# Designing an antibody against a Bordetella pertussis PpiC domain

The target is the PpiC domain of a probable parvulin-type peptidyl-prolyl cis-trans isomerase from Bordetella pertussis: KMEYKVRHILVEDEKTANDLLAQVKSNKNKFDDLAKKNSKDPGSAERGGDLGWAPATNYVQPFAEAVTKLKKGQLVDKPVQTQFGWHVIQVDD

The starting binder is an antibody Fv: VH: EVQLVQSGAEVKKPGESLKISCKGSGYTSGLYVDAWVRQMPGKGLEWMGMILPSINNIRYSPSFQGQVTISADKSITTAYLQWSSLKASDTAMYYCARFNPLLPMQDLYWGQGTLVTVSS VL: DIVMTQTPLSSPVTLGQPASISCRSSQSLLWGKDNNYLSWLQQRPGQPPRLLIYKGTDRASGVPDRFSGSGAGTDFTLKISRVEAEDVGVYYCMQSYQEPYTFGGGTKVEIK

Modelled complex:
């Protein structure tokens, strides 16, 4: 099975997610700091959003679908909604 | 190891209020959801609702909407289930459960249960 | 709401013999090829529920290999290959495909 190294930022609303996505698109080096300051996932937020290595099928469907469409180093084009909020997602490897 | 410890058994009269708790330990950070499950005497399990404390996202099953209040204090990793006015039909065992909402239930942990008895 | 129907309601079993429990959902719980949002729980007498199986087929940590889950979509089976005395209790299927999450009615496994 293919594994992905994934990071994300979880926020409550789409507008905030879009603002953060725009900032990361302008400078991918900001992802870590933006996650630490903004993410509502406290464990990964401390690690700059890092969720580590896992197969995409370990995640819930909307998140997993987004991850499988990304290449190494690639950021989602739009925030991803799950039942618990909005995610800005990047595949690191 | 993840542990969920619930508050002790309660004996109450109809019309009284009640707030029971579920405190987590064993992992100190990460994304989690706390859920409440009812088991009426001799019956099966019913999902009452759940809370994602980090964003205070509270979700109720339709049967329980307006009947109970779910809340949390994330600073002490504790979730609560609350009634403003108990009925005899609220007599049941109440379990809390905890899971990571990004995962498909692979780590679902349960508290020991809180027995609530409501009788005149 | 997704309705979960379990059969049988009661399964008396001789020690060392197999038990088989069926769960049917009113709509598919399958995402993709093999991710079924179906869990099996065990509740021993006087105890809280315990996770046995997730994703329809995957054993949770610490669950003996005599427990196996199979099926996909709307039809799922939990099998105990050789029932032991400690397996007495009520078994529930649970879906987490959509809110509200719902349980089957339970199957009581007992030694005859």
């Amino acid at each position: 099975k293919m594994e992905y190294k994934v990071r994300h930022i979880l926020v409550e609303d789409e507008k905030t997610a879009n603002d953060l996505l725009a900032q990361v698109k302008s400078n991918k080096n900001k992802f870590d700091d933006l996650a630490k300051k903004n993410s509502k996932d406290p464990g990964s937020a401390e690690r700059g959003g890092d969720l580590g290595w896992a197969p995409a099928t370990n995640y819930v469907q909307p998140f997993a679908e987004a991850v499988t469409k990304l290449k190494k180093g690639q950021l989602v084009d739009k925030p991803v909604q799950t039942q618990f909020g909005w995610h800005v997602i990047q595949v690191d490897d | 190891e993840v542990q969920l410890v619930q508050s002790g058994a309660e004996v109450k009269k109809p019309g009284e209020s009640l707030k029971i708790s579920c405190k987590g330990s064993g992992y100190t950070s990460g994304l989690y959801v706390d859920a409440w499950v009812r088991q009426m005497p001799g019956k099966g399990l019913e999902w009452m609702g759940m809370i994602l404390p980090s964003i205070n996202n509270i979700r109720y099953s339709p049967s329980f909407q307006g009947q109970v209040t779910i809340s949390a204090d994330k600073s002490i990793t504790t979730a609560y289930l609350q009634w403003s006015s108990l009925k005899a039909s609220d007599t049941a065992m109440y379990y809390c459960a905890r899971f990571n909402p990004l995962l498909p239930m692979q780590d679902l942990y349960w508290g020991q249960g809180t027995l609530v008895t409501v009788s005149s | 709401d997704i309705v979960m129907t379990q059969t049988p309601l009661s399964s008396p079993v001789t020690l060392g013999q197999p038990a088989s429990i069926s769960c049917r959902s009113s709509q598919s719980l399958l995402w993709g090829k093999d991710n079924n949002y179906l869990s099996w729980l065990q509740q021993r007498p006087g105890q809280p529920p315990r996770l046995l199986i997730y994703k329809g087929t995957d054993r949770a940590s610490g669950v003996p290999d005599r427990f196996s889950g199979s099926g996909a979509g709307t039809d799922f089976t939990l099998k105990i290959s050789r029932v032991e005395a400690e397996d007495v209790g009520v078994y529930y299927c649970m879906q987490s495909y959509q809110e509200p999450y719902t349980f089957g009615g339970g199957t009581k496994v007992e030694i005859k």

The prefixes H: and L: mark the binder's heavy and light chains, and target residues have no prefix. Numbering is sequential along each chain. All structures and outcomes here are computed predictions, untested by experiment.

At the start, the heavy chain surrounds the target's Phe84 with nonpolar side chains and reaches Leu10, Glu12, Lys40 and Asp41. CDR-H3 and the light chain share the stretch from Thr57 to Glu65.

## 1. H:L102D/H:P104L/L:Y97S

In this variant, predicted binding is weaker than in the running best, the starting design. H:Leu102 originally lies against Leu51 and Phe63, a nonpolar setting that probably suits a charged aspartate poorly. H:Pro104 and L:Tyr97 only graze the target, but the variant has no reliable pose and the three effects cannot be separated.

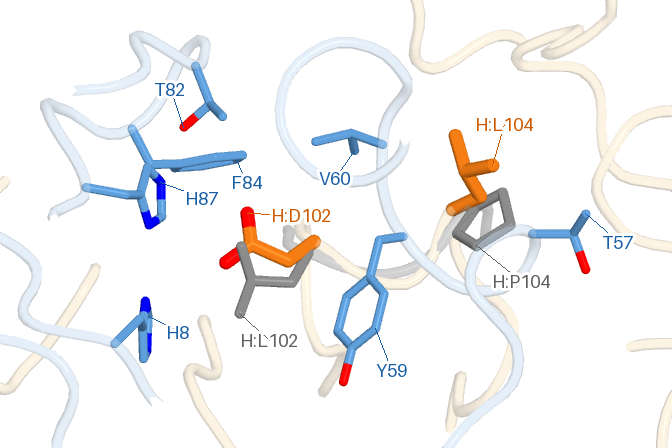
H:L102D/H:P104L near Tyr59, Val60 and His87, with old side chains gray, new ones orange and target residues blue. Here and below, any dashes link polar atoms that lie close in one sampled model; the text counts only contacts that most of the models share.

## 2. L:Y37W

If the binder undergoes L:Y37W, its complex is expected to form less readily. L:Tyr37 touches Val60 and hydrogen-bonds to the Gln61 backbone. Tryptophan is larger and lacks the hydroxyl, so it may fail to reproduce that bond, though its placement is uncertain.

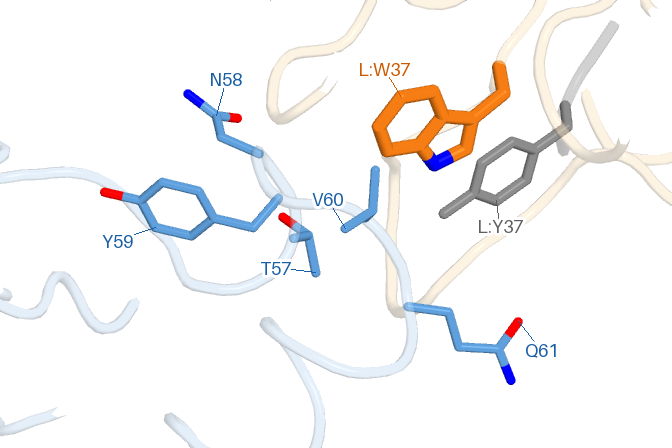
L:Y37W beside the target's Val60 and Gln61.

## 3. H:S54N

In this binder, H:S54N reduces predicted binding. H:Ser54 rests against Lys40 and hydrogen-bonds to its backbone. No dependable structure emerges, but asparagine's longer reach plausibly misplaces the polar group that this bond needs.

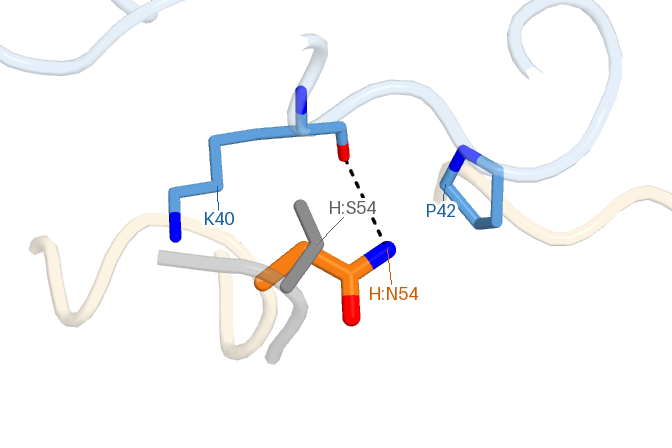
H:S54N beside the target's Lys40 and Pro42.

## 4. H:S54L/L:W31N

For modelled binding, this pair is detrimental. Leucine has no hydroxyl to offer Lys40, while asparagine replaces a ring that covers Thr57, Gln61, Ala64 and Glu65. The new contacts are unresolved, and either replacement could be responsible. The starting design remains the running best.

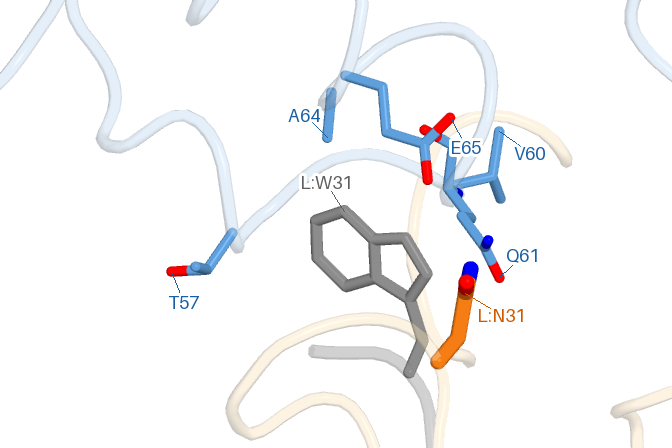
L:W31N laid onto the earlier design's pose, near the target's Thr57, Gln61, Ala64 and Glu65.

## 5. H:I55L/L:W31D

Once these replacements are introduced, the predicted interaction strengthens, and both are carried forward. H:Leu55 keeps isoleucine's contacts with Glu12 and Lys40 and adds Leu10, perhaps because it branches farther from the backbone. L:Asp31 touches only Gln61, giving up tryptophan's broad coverage and its hydrogen bonds to Gln61 and Glu65. The ring is thus dispensable here, although neither replacement can be credited alone.

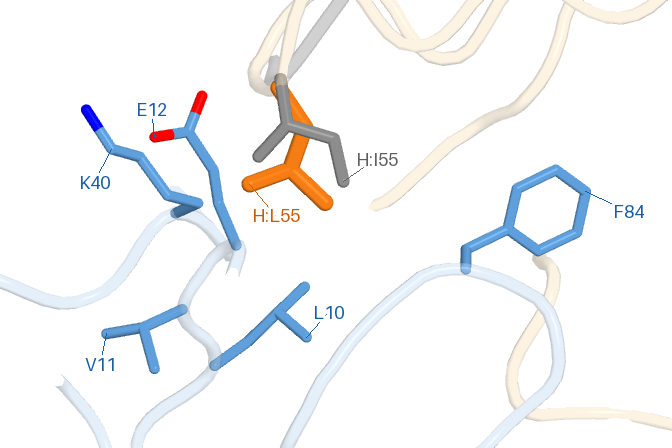
H:I55L among the target's Leu10, Glu12 and Lys40.

## 6. H:L31I/H:V33T

In this variant, computed binding is far weaker than in the running best. H:Leu31 meets Leu10 and Asp41, and H:Val33 meets Phe84. Isoleucine alters the shape at the first site, and threonine brings a hydroxyl into nonpolar packing at the second. Either might spoil the fit, but there is no trustworthy pose to consult.

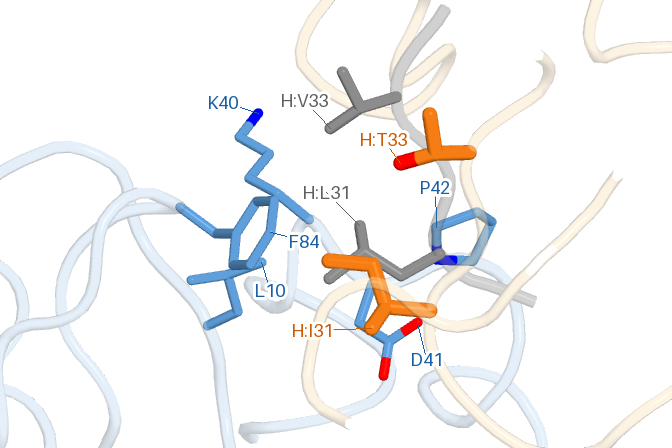
H:L31I/H:V33T near the target's Leu10, Asp41 and Phe84.

## 7. H:S54R/L:D31I/L:G32S

With these replacements, the complex is predicted to form far less readily, and its geometry is unclear. Arginine substitutes a long, positive side chain for the serine bonded to Lys40, which is itself positive. The light-chain replacements alter two residues beside Gln61 and may also contribute.

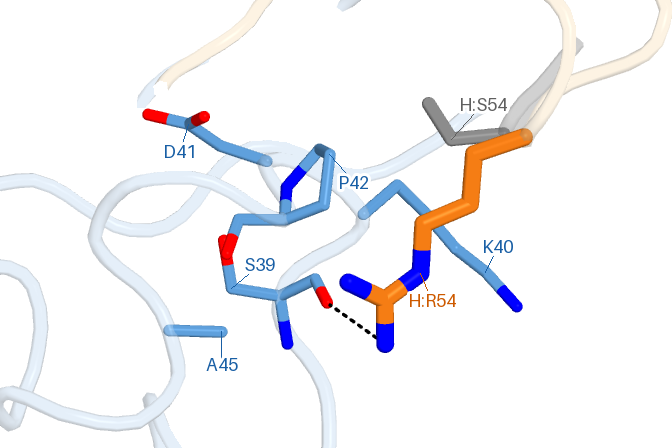
H:S54R near the target's Lys40, Asp41 and Pro42.

## 8. H:L31H/H:L102V

This pair sharply reduces predicted binding. Histidine puts a polar ring where H:Leu31 meets Leu10. H:Leu102 contacts Phe63 and shares a backbone hydrogen bond with Val60, an arrangement that the shorter, β-branched valine may not sustain. Both ideas are inferences, since the variant cannot be placed reliably.

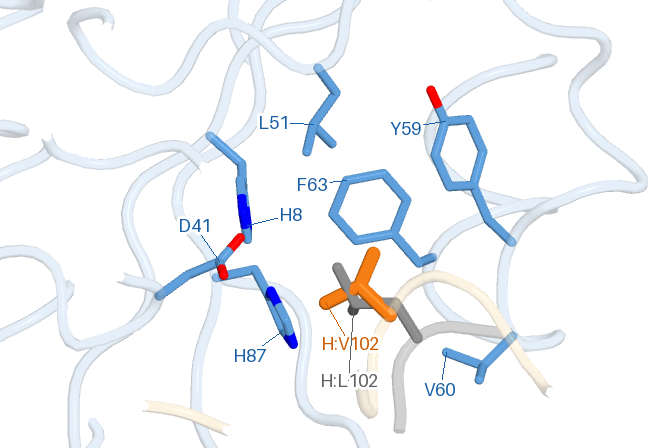
H:L102V near the target's Leu51, Val60, Phe63 and His87.

## 9. H:S54W

For computed binding, H:S54W is detrimental. Tryptophan settles against Pro42, but serine's packing and hydrogen bond with Lys40 disappear, as does a backbone bond between H:Ser29 and Gly43. The bulky ring seems to cost more than it gains. Design 5 remains the running best.

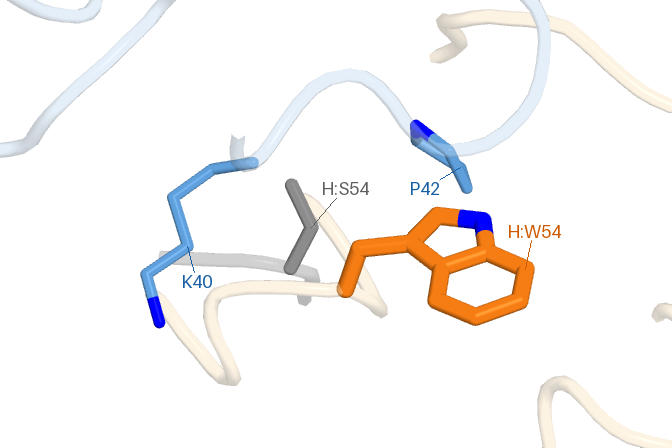
H:S54W beside the target's Lys40 and Pro42.

## 10. H:S29K/L:K33V

Once this pair is introduced, the modelled interaction strengthens, giving a new running best. L:Lys33 has no stable partner, whereas L:Val33 lies against Gln61, Ala64 and Glu65, a helical surface that may suit a compact nonpolar group. H:Lys29 loses serine's backbone bond to Gly43 and finds no lasting contact in this design.

Elsewhere, H:Asn57 now meets Phe84, H:Leu102 meets His87, and the L:Gly32 backbone bonds to Gln61. Valine offers the more visible explanation, but its effect is not isolated.

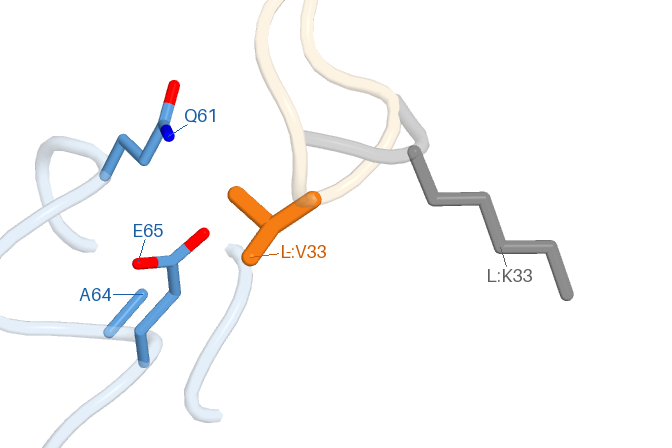
L:K33V beside the target's Gln61, Ala64 and Glu65.

## 11. H:P101V/L:G32K/L:Y37F

In this variant, predicted binding is much weaker than in the running best. Valine replaces a rigid proline against Phe84, lysine may restrict the glycine backbone that bonds to Gln61, and phenylalanine lacks the hydroxyl that L:Tyr37 offers the Gln61 backbone. No clear pose shows which loss matters most.

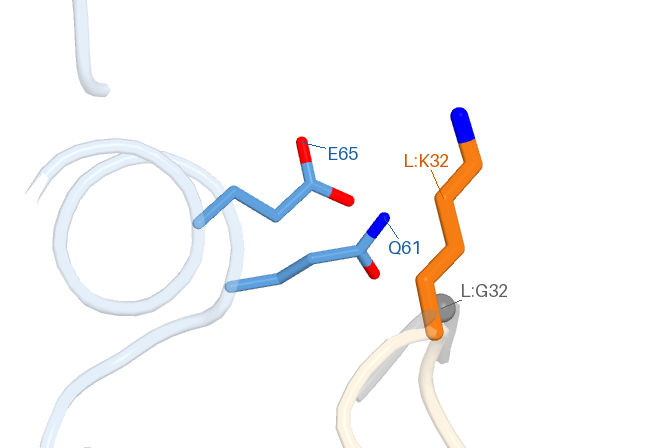
L:G32K near the target's Gln61 and Glu65.

## 12. H:S54A/L:D31E/L:R59L

If the binder undergoes these replacements, its complex is expected to form much less readily, so design 10 stands. Alanine is small but cannot make serine's side-chain bond to Lys40. Glutamate lengthens the residue touching Gln61, while L:Arg59 has no regular target contact to lose. The result fits a need for the serine hydroxyl, though three changes and an uncertain structure cannot establish it.

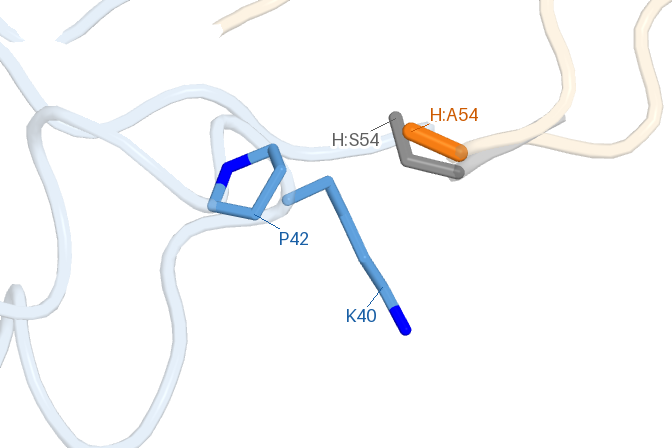
H:S54A beside the target's Lys40 and Pro42.

## 13. H:P104L

In this binder, H:P104L boosts predicted binding and is kept. Proline in the running best touches Tyr59 and Val60, and so does leucine, so the contacts do not explain the gain. Leucine may fill the space better or relax the loop. This suggests that design 1 suffers from its other replacements, although the background differs.

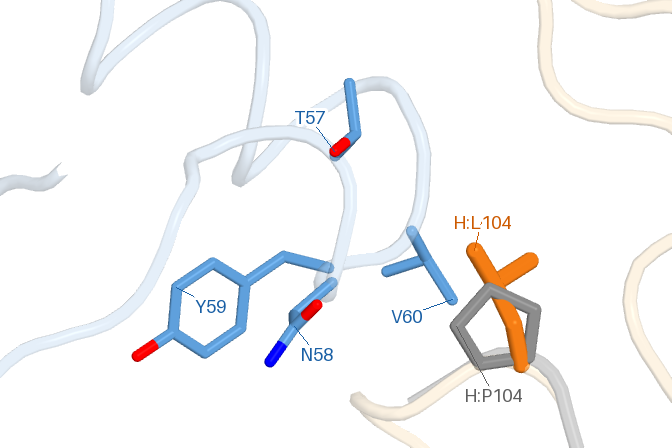
H:P104L beside the target's Tyr59 and Val60.

## 14. H:G30K/H:L55A

For modelled binding, this pair is detrimental and is set aside. H:Ala55 retains Glu12 and Lys40 but loses leucine's contacts with Leu10 and Val11, plausibly leaving nonpolar surface uncovered. H:Lys30, like the glycine before it, merely brushes Pro42 and Gly43.

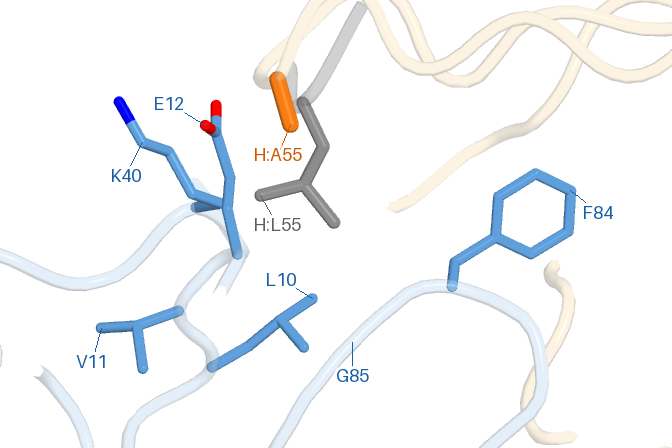
H:L55A among the target's Leu10, Val11, Glu12 and Lys40.

## 15. H:G30K/H:Q106S/L:D34G

Once these replacements are introduced, the predicted interaction strengthens, and all are kept. The contacts offer no explanation: H:Lys30 skims Pro42 and Gly43, H:Ser106 loses glutamine's faint touch on Asn58, and neither L:Asp34 nor L:Gly34 engages the target steadily. H:Leu102 also loses its contact with Phe63. Because H:G30K appears here too, H:L55A is the likelier cause of the loss in design 14.

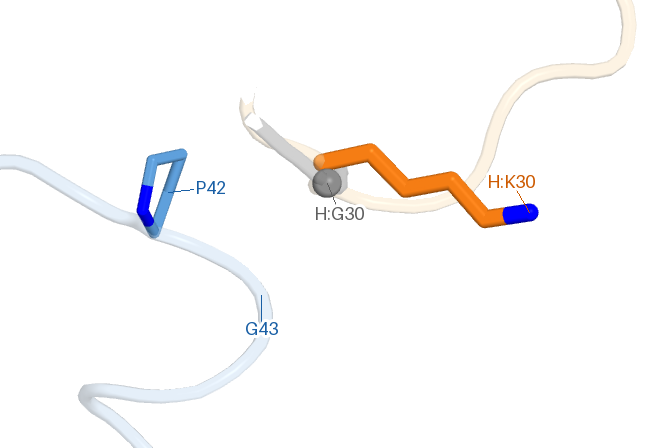
H:G30K near the target's Pro42 and Gly43.

## What the target wants

Design 15 is the overall best, with far better predicted binding than the start. It carries H:S29K/H:G30K/H:I55L/H:P104L/H:Q106S and L:W31D/L:K33V/L:D34G.

Its sequence is: VH: EVQLVQSGAEVKKPGESLKISCKGSGYTKKLYVDAWVRQMPGKGLEWMGMILPSLNNIRYSPSFQGQVTISADKSITTAYLQWSSLKASDTAMYYCARFNPLLLMSDLYWGQGTLVTVSS VL: DIVMTQTPLSSPVTLGQPASISCRSSQSLLDGVGNNYLSWLQQRPGQPPRLLIYKGTDRASGVPDRFSGSGAGTDFTLKISRVEAEDVGVYYCMQSYQEPYTFGGGTKVEIK

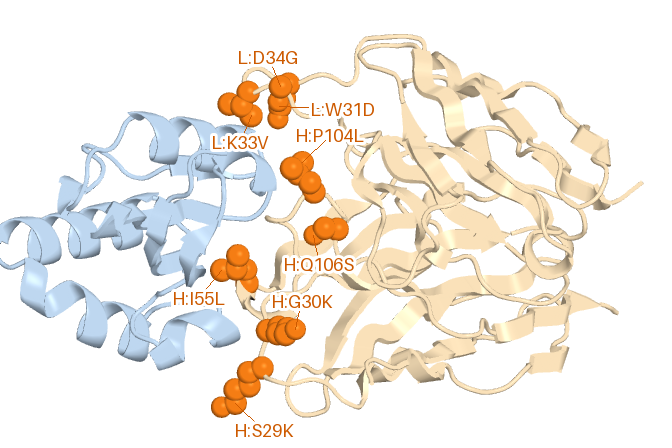
The final complex, with the target pale blue, the binder pale orange and side chains that differ from the start as orange spheres.

The predictions favor nonpolar packing on three patches. H:Val33, H:Met50, H:Leu52 and H:Pro101 surround Phe84. H:Leu31 and H:Leu55 cover Leu10, with the latter also reaching Val11. In CDR-H3, H:Leu103 and H:Leu104 lie on Tyr59, while H:Leu102 bonds to the Val60 backbone and meets Thr82 and His87.

They also favor well-placed hydrogen bonds to the target backbone, especially from H:Ser54 to Lys40 and from L:Tyr37 to Gln61. Compact L:Asp31, L:Gly32 and L:Val33 suit the surface around Gln61. H:Lys29 forms a salt bridge with Glu46 in the final model, though its separate value is unknown.

The predictions argue most directly against enlarging H:Ser54 or L:Tyr37. On the less certain evidence of combined replacements, they also discourage removing those hydroxyls, shortening H:Leu55 or H:Leu102, replacing L:Gly32, and putting polar groups into the nonpolar patches.